Our target was an FtsK gamma domain-containing protein from Sphingomonadaceae.

Its sequence: MKGDSQSDRTVMHANRIAMARDLVTKSRSGSTNRLARELGIQYAYARRIMQDLEESGLVSAPDKRGARTVASCVSVSEK

The starting design, an 80-residue minibinder: MSEEEIIEILEEIANDFINDAEQEPGQSLKTQMRMVEDAFAEMGLLTKDNPKLRRRLRRIKRRAIRRLRRIYRRRRRRRR

Modelled complex:
């Protein structure tokens, strides 16, 4: 209860990233709208999360039609 | 951020809704339209103090809604 609001946001953000990764993998969808809907978060925040997933290699950058593809192999064997 | 970058984001949002609707048929049209309205209202802050961009946003949004309606109309083919 006495947590700093900044610390609480960091924990919630990490949880949402983990949930987003799972959702994207399961659905095979790189849609920001779907992510926002499924997580119940604002579109702008979901778009930020999708950028993080792009940087980690799970989804592609948006193409000229705005679509993102999901990596065909979602192995955690990278090291 | 440039006007061109903002327009690209708005177009990306519109296309994202269309792509999602084509992949995931389980959501109602009403729900998708509400999410379009919410997303464009939220992202509309990027067009603050720029009436040209606001008009462009509204046009992009209206076109997206029209495209969504077309997708759902095709799915509602009558069956007897």
């Amino acid at each position: 209860m006495k947590g700093d609001s900044q610390s609480d946001r960091t924990v919630m953000h990490a949880n949402r990233i983990a949930m987003a990764r799972d959702l994207v993998t399961k659905s095979r969808s790189g849609s920001t709208n779907r992510l926002a809907r499924e997580l119940g978060i604002q579109y702008a925040y979901a778009r930020r999360i999708m950028q993080d997933l792009e940087e980690s290699g799970l989804v592609s950058a948006p193409d000229k039609r705005g679509a993102r593809t999901v990596a065909s192999c979602v192995s955690v064997s990278e090291k | 951020m440039s006007e061109e970058e903002i327009i690209e984001i708005l177009e990306e949002i519109a296309n994202d809704f269309i792509n999602d609707a084509e992949q995931e048929p389980g959501q109602s049209l009403k729900t998708q339209m509400r999410m379009v309205e919410d997303a464009f209202a939220e992202m509309g802050l990027l067009t603050k103090d720029n009436p040209k961009l606001r008009r462009r946003l509204r046009r992009i949004k209206r076109r997206a809604i029209r495209r969504l309606r077309r997708i759902y109309r095709r799915r509602r083919r009558r069956r007897r």

Every structure here was modeled, and every effect on binding is a computed estimate that has not been tested by experiment.

Trial 1 made the swaps E24N/M35N in the binder. E24, in a loop, had formed a salt bridge with target R34, while M35, on helix 2, had rested against target R37. Predicted affinity hardly moved, so the starting design remained the running best. N24 only grazed R34, but N35 stayed against R37 and hydrogen-bonded to it. Perhaps that new bond made up for the missing salt bridge.

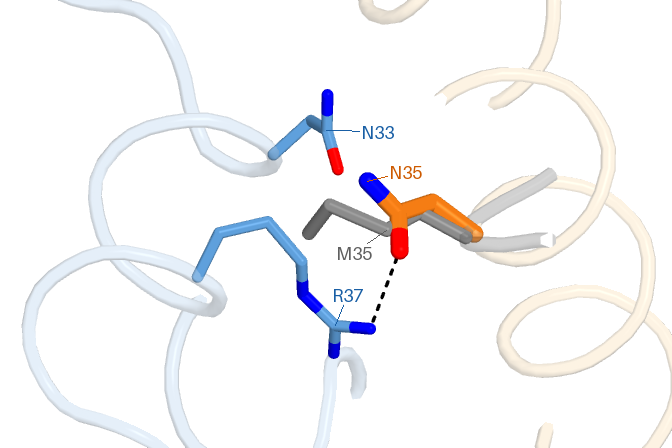
M35N near target N33 and R37, with the old side chain in gray, the new one in orange and target residues in blue. The close-ups each come from a single predicted structure, whose polar contacts are dashed; the text follows the consensus of the predictions, so the two can differ.

Trial 2 was N15Y/M35L. On helix 1, N15 had leaned on target R65 and hydrogen-bonded to its backbone; M35, as we saw, had touched target R37. The pair was expected neither to help nor to hurt, and was dropped. Y15 still lay against R65, without the hydrogen bond, and L35 still met R37. An arginine has a long hydrocarbon stem, which may accept a variety of neighbors.

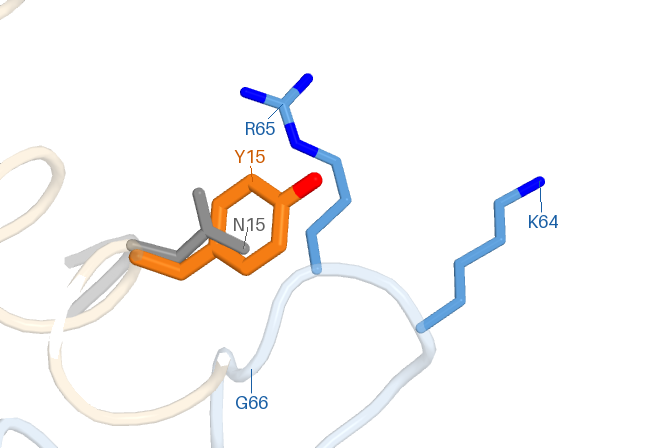
N15Y beside target K64, R65 and G66.

In trial 3 we come to F17Y/N19I, both on helix 1. The F17 ring had sat against target N33 and Y43, whereas N19 had only brushed target R65, G66 and A67. Predicted affinity fell. The binder could not be placed reliably, so we have no new contacts to examine. One possibility is that the added hydroxyl fitted poorly at position 17, although the isoleucine could also have been responsible.

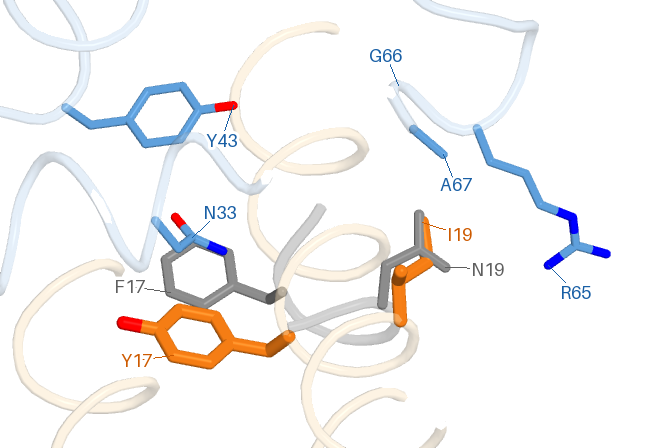
F17Y/N19I with target N33, Y43 and the loop from R65 to A67.

Trial 4, F17R/M35L, replaced that same ring beside target N33 and Y43, along with the methionine beside target R37. This was predicted to destabilize the complex severely, and no trustworthy arrangement emerged. Since M35L had been tolerated in trial 2, suspicion fell on F17R: a flexible, charged side chain would be a poor substitute for a flat, nonpolar ring, particularly near the target's own arginines.

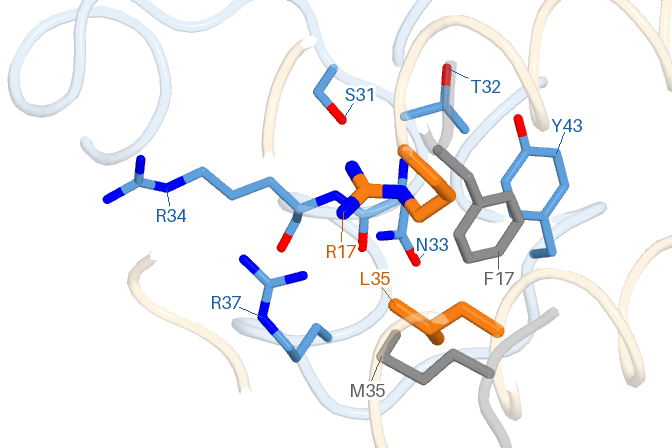
F17R/M35L laid onto the earlier design's pose, with target N33, R34, R37 and Y43 among the residues drawn.

Trial 5 paired two swaps on helix 1, I13M/Q23H. I13 had pressed on target Y43, and Q23 had skimmed target R28 and S29. The changes were expected to hurt. M13 still reached Y43, while H23 found no lasting partner. Nearby, binder D20 gained a hydrogen bond to target S31, but binder D16 lost its hold on S31 and its bond to the backbone of target T32. The cost may therefore have been indirect, paid by a residue that had not itself been changed.

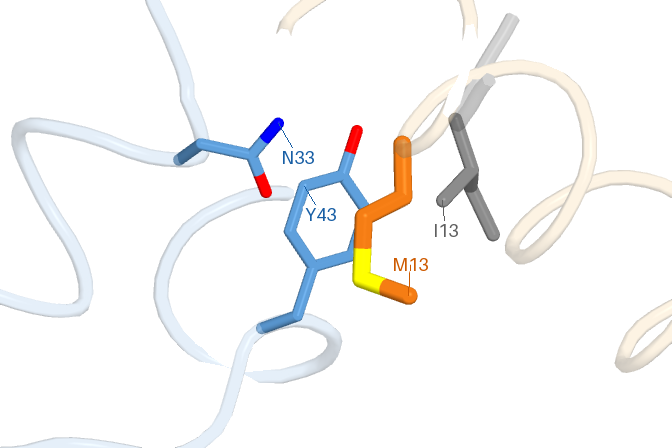
I13M next to target N33 and Y43.

What about trial 6, E12A/D16Q/A39I? E12, on helix 1, had made a salt bridge with target R47, and A39, on helix 2, had touched target Y43. D16 had hydrogen-bonded to target S31 and Y43 and to the backbone of target T32 and N33. Predicted affinity fell sharply, and the binder's position became uncertain. A short carboxylate is well suited to accepting bonds from backbone amides, so D16Q was a plausible culprit. We cannot separate it, though, from removing the charge at 12 or adding bulk at 39.

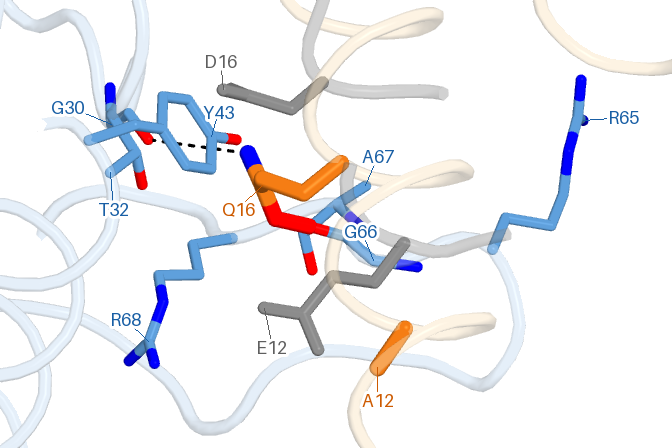
E12A/D16Q with target T32, Y43 and the loop from R65 to R68.

Trial 7 brought I9A/E24N/Q32R. I9, on helix 1, had lain along target R47, E24 had paired with target R34, and Q32, on helix 2, had hydrogen-bonded to target N33. Together these swaps were expected to hurt badly, and the model settled on no dependable placement. E24N had appeared in trial 1 without evident harm, which pointed toward the others. Alanine may have been too short to reach R47, or the new arginine may have been repelled by target R34 and R37.

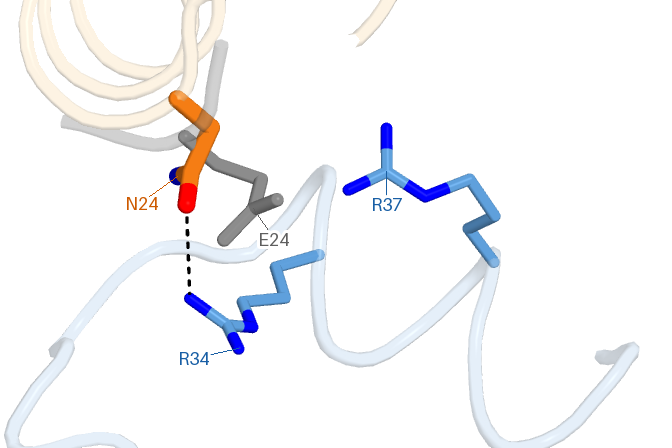
E24N near target R34 and R37.

In trial 8, I9L/E12D changed both of the binder's partners for target R47: the isoleucine alongside it and the glutamate paired with its charge. The result was a fall in predicted affinity. Yet L9 still touched R47, and D12 kept the salt bridge and lay against the arginine too. Those local contacts did not explain the loss. Over on helix 2, however, binder E42 gave up its hydrogen bond to the backbone of target Y43, perhaps reflecting a small change in fit.

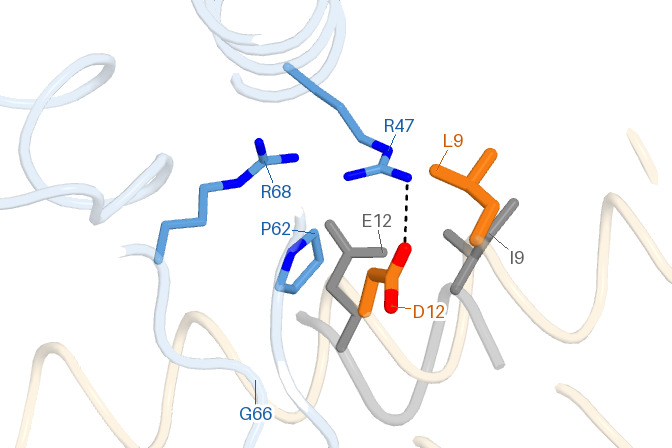
I9L/E12D with target R47, P62, G66 and R68.

Trial 9, F17N/N19F, moved the aromatic ring along helix 1. Recall that F17 had contacted target N33 and Y43, and N19 had been at the fringe of the target's R65 loop. A large destabilization of the complex was predicted, with no reliable binding geometry. Apparently a ring at 19 could not stand in for one at 17. Tyrosine, arginine and asparagine at 17 had now all accompanied losses, although always alongside another swap.

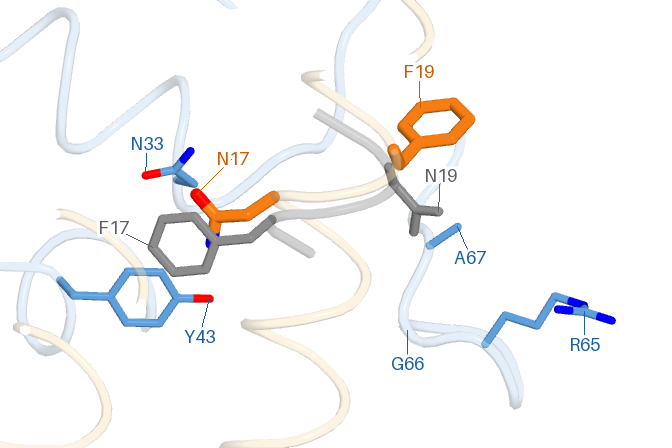
F17N/N19F laid onto the earlier design's pose, near target N33, Y43 and R65 to A67.

Trial 10 was I9E/E42W. I9 had flanked target R47; E42 had nestled against target Q42 and Y43, hydrogen-bonding to the backbone of target Y43 and A44. These swaps were predicted to destabilize the complex. The binder shifted, with E9 and D16 forming salt bridges to R47, while D16 left target S31 and N15 no longer leaned on target R65. W42 touched Q42 and A44 but made none of the backbone bonds. The new charge pairs seemingly did not repay what was surrendered.

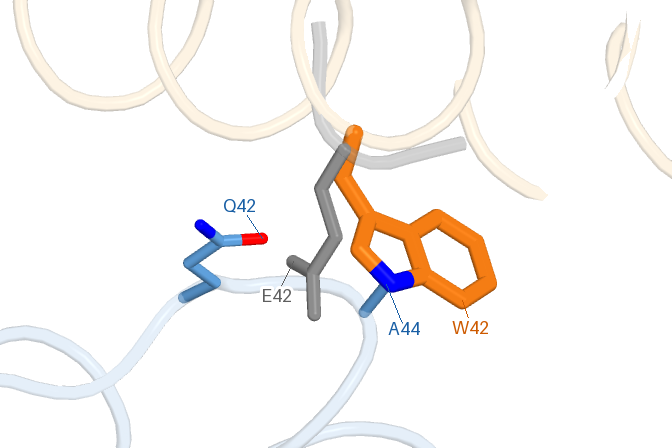
E42W beside target Q42 and A44, with the old binder laid onto the new pose.

Trial 11 took us to the binder's loop, with E24N/Q27V. E24 had held its salt bridge to target R34, and Q27 had rested on target R37. Predicted affinity rose, and this became the running best. N24 hydrogen-bonded to R34 and V27 sat against R37, while binder D20 and M35 gained close contact with target N33 and A36, respectively. Valine may have suited the arginine's nonpolar stem, with a neutral hydrogen bond sufficing at R34, but neither swap was tested alone.

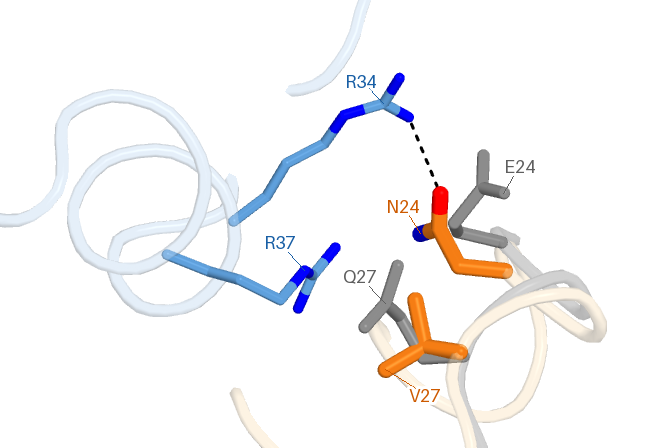
E24N/Q27V facing target R34 and R37.

Building on that design, trial 12 added N15L/R78A. N15 had touched target R65 and bonded to its backbone, whereas R78, on helix 3, had no regular partner on the target. The pair was predicted to stabilize the complex and was carried into the running best. L15 gave up the hydrogen bond and fitted against both R65 and target G66. Glycine leaves the backbone exposed, and leucine may have covered it well. Removing a positive charge at 78 could also have helped against this arginine-rich site.

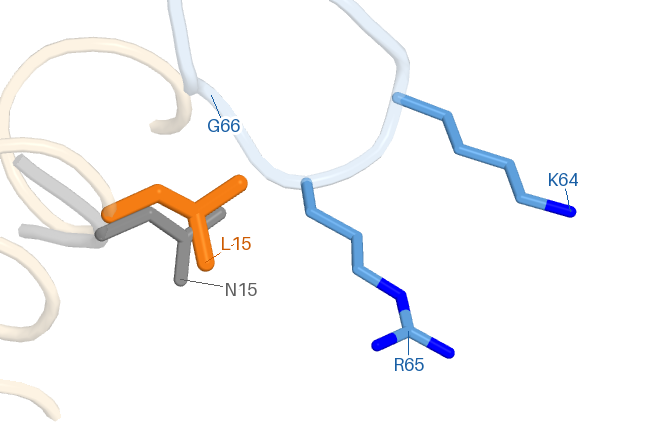
N15L beside target K64, R65 and G66.

Trial 13, K48E/I65A, changed a loop residue and a helix 3 residue of the binder, neither of which had consistently touched the target. Predicted affinity was essentially unchanged, and the running best stood. The replacements made no lasting contact either. So making the binder less positive was, at least here, apparently not enough.

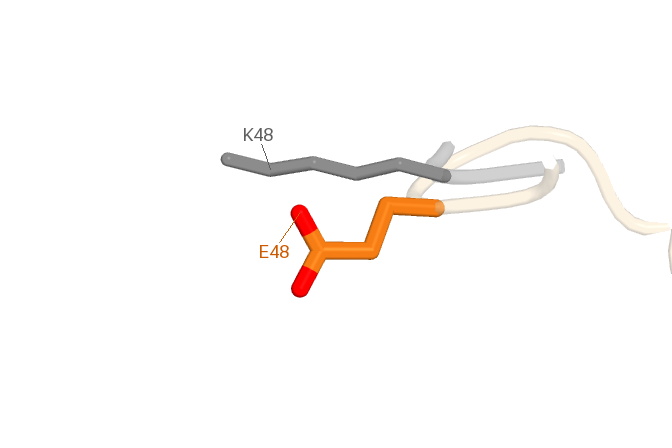
K48E, with no target residue near enough to be drawn.

For trial 14, the swaps were E12D/L15M. In the running best, E12 had formed salt bridges with target R47 and R68 and touched target P62, while L15 had covered target R65 and G66. This combination was expected to hurt. D12 lost the salt bridges and scarcely reached P62 and G66, and M15 retained only R65. Aspartate is a carbon shorter than glutamate, so reach may have mattered. It had kept the R47 bridge in trial 8, but that variant had also lost ground.

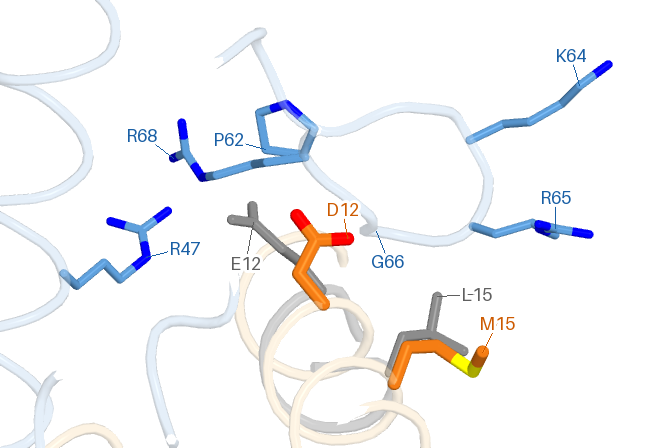
E12D/L15M with target R47, P62, R65, G66 and R68.

Trial 15 was I9V/D20N/Q32N. I9 had bordered target R47, and Q32 had bonded to target N33. D20, on helix 1, had also bonded to N33, while touching target R34 and forming a salt bridge with target R37. Predicted affinity fell steeply, leaving no structure we could read with confidence. Asparagine keeps roughly the shape of aspartate without its charge, so losing the R37 salt bridge was a reasonable explanation, though the shortened side chains at 9 and 32 may have contributed.

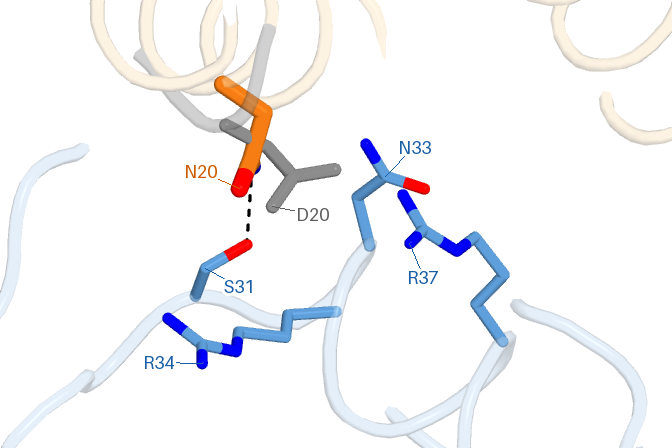
D20N among target S31, N33, R34 and R37.

Trial 16 reworked helix 2 with Q32T/M35S/A41R. Q32 had hydrogen-bonded to target N33, M35 had spread across target N33, A36 and R37, and A41 had lacked a consistent contact. The swaps were expected to help, and gave a new running best. Binder T32 and R41 had no lasting target partner, and S35 merely grazed N33, although binder D20 settled against target S31. These contacts did not readily explain the gain. They did suggest that the original side chains at 32 and 35 were dispensable.

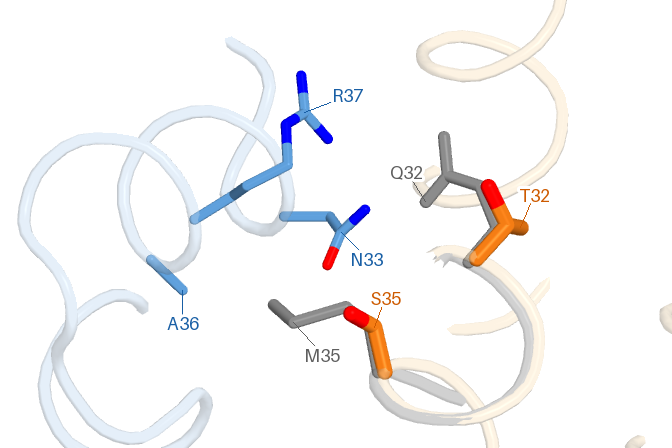
Q32T/M35S near target N33, A36 and R37.

Trial 17 combined D16T/M43K. D16 had maintained its hydrogen bonds to target S31 and Y43 and the backbone of target T32 and N33, and M43, on helix 2, had rested on target A44. The pair was predicted to destabilize the complex greatly and was not kept. No credible docking remained to inspect. Threonine probably could not reproduce the carboxylate's bonding pattern, much as we suspected for glutamine, but lysine also put a charge where a nonpolar contact had been.

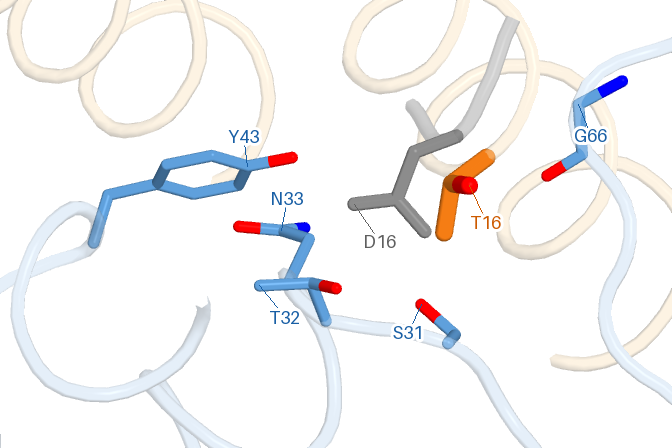
D16T laid onto the earlier design's pose, with target S31, T32, N33 and Y43.

The overall best, then, came from trial 16 and carried N15L/E24N/Q27V/Q32T/M35S/A41R/R78A. Its predicted affinity was far above that of the starting design, and its interface was modeled with confidence.

Its sequence: MSEEEIIEILEEIALDFINDAEQNPGVSLKTTMRSVEDAFREMGLLTKDNPKLRRRLRRIKRRAIRRLRRIYRRRRRARR

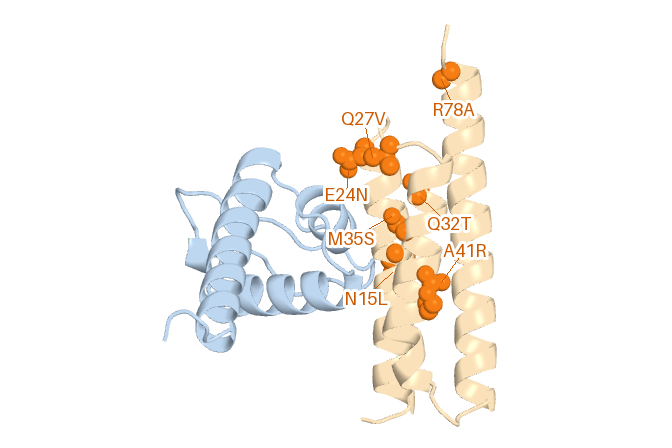
The whole final complex, with the target in pale blue, the binder in pale orange and side chains that differ from the start as orange spheres.

So what did this target want? The predictions favored acidic side chains in specific places on the binder: D16 at target S31, T32, N33 and Y43, D20 at target N33 and R37, E12 at target R47, and E42 at the backbone of target Y43 and A44. They favored a nonpolar surround for target Y43, supplied by binder I13, F17 and A39, with I9 along target R47 and M43 on target A44. Toward the edges, they favored leucine at 15 against the target's R65 loop, a hydrogen-bonding asparagine at 24 together with valine at 27, and small polar residues at 32 and 35 in company with R41.

The predictions argued against replacing the phenylalanine at 17, neutralizing the aspartates at 16 and 20, shortening the glutamate at 12, or trading the one at 42 for a bulky ring. Positive charges at 17, 32 and 43 also accompanied large predicted losses. Because the swaps always came in groups, each of these preferences remained an inference about which residue mattered.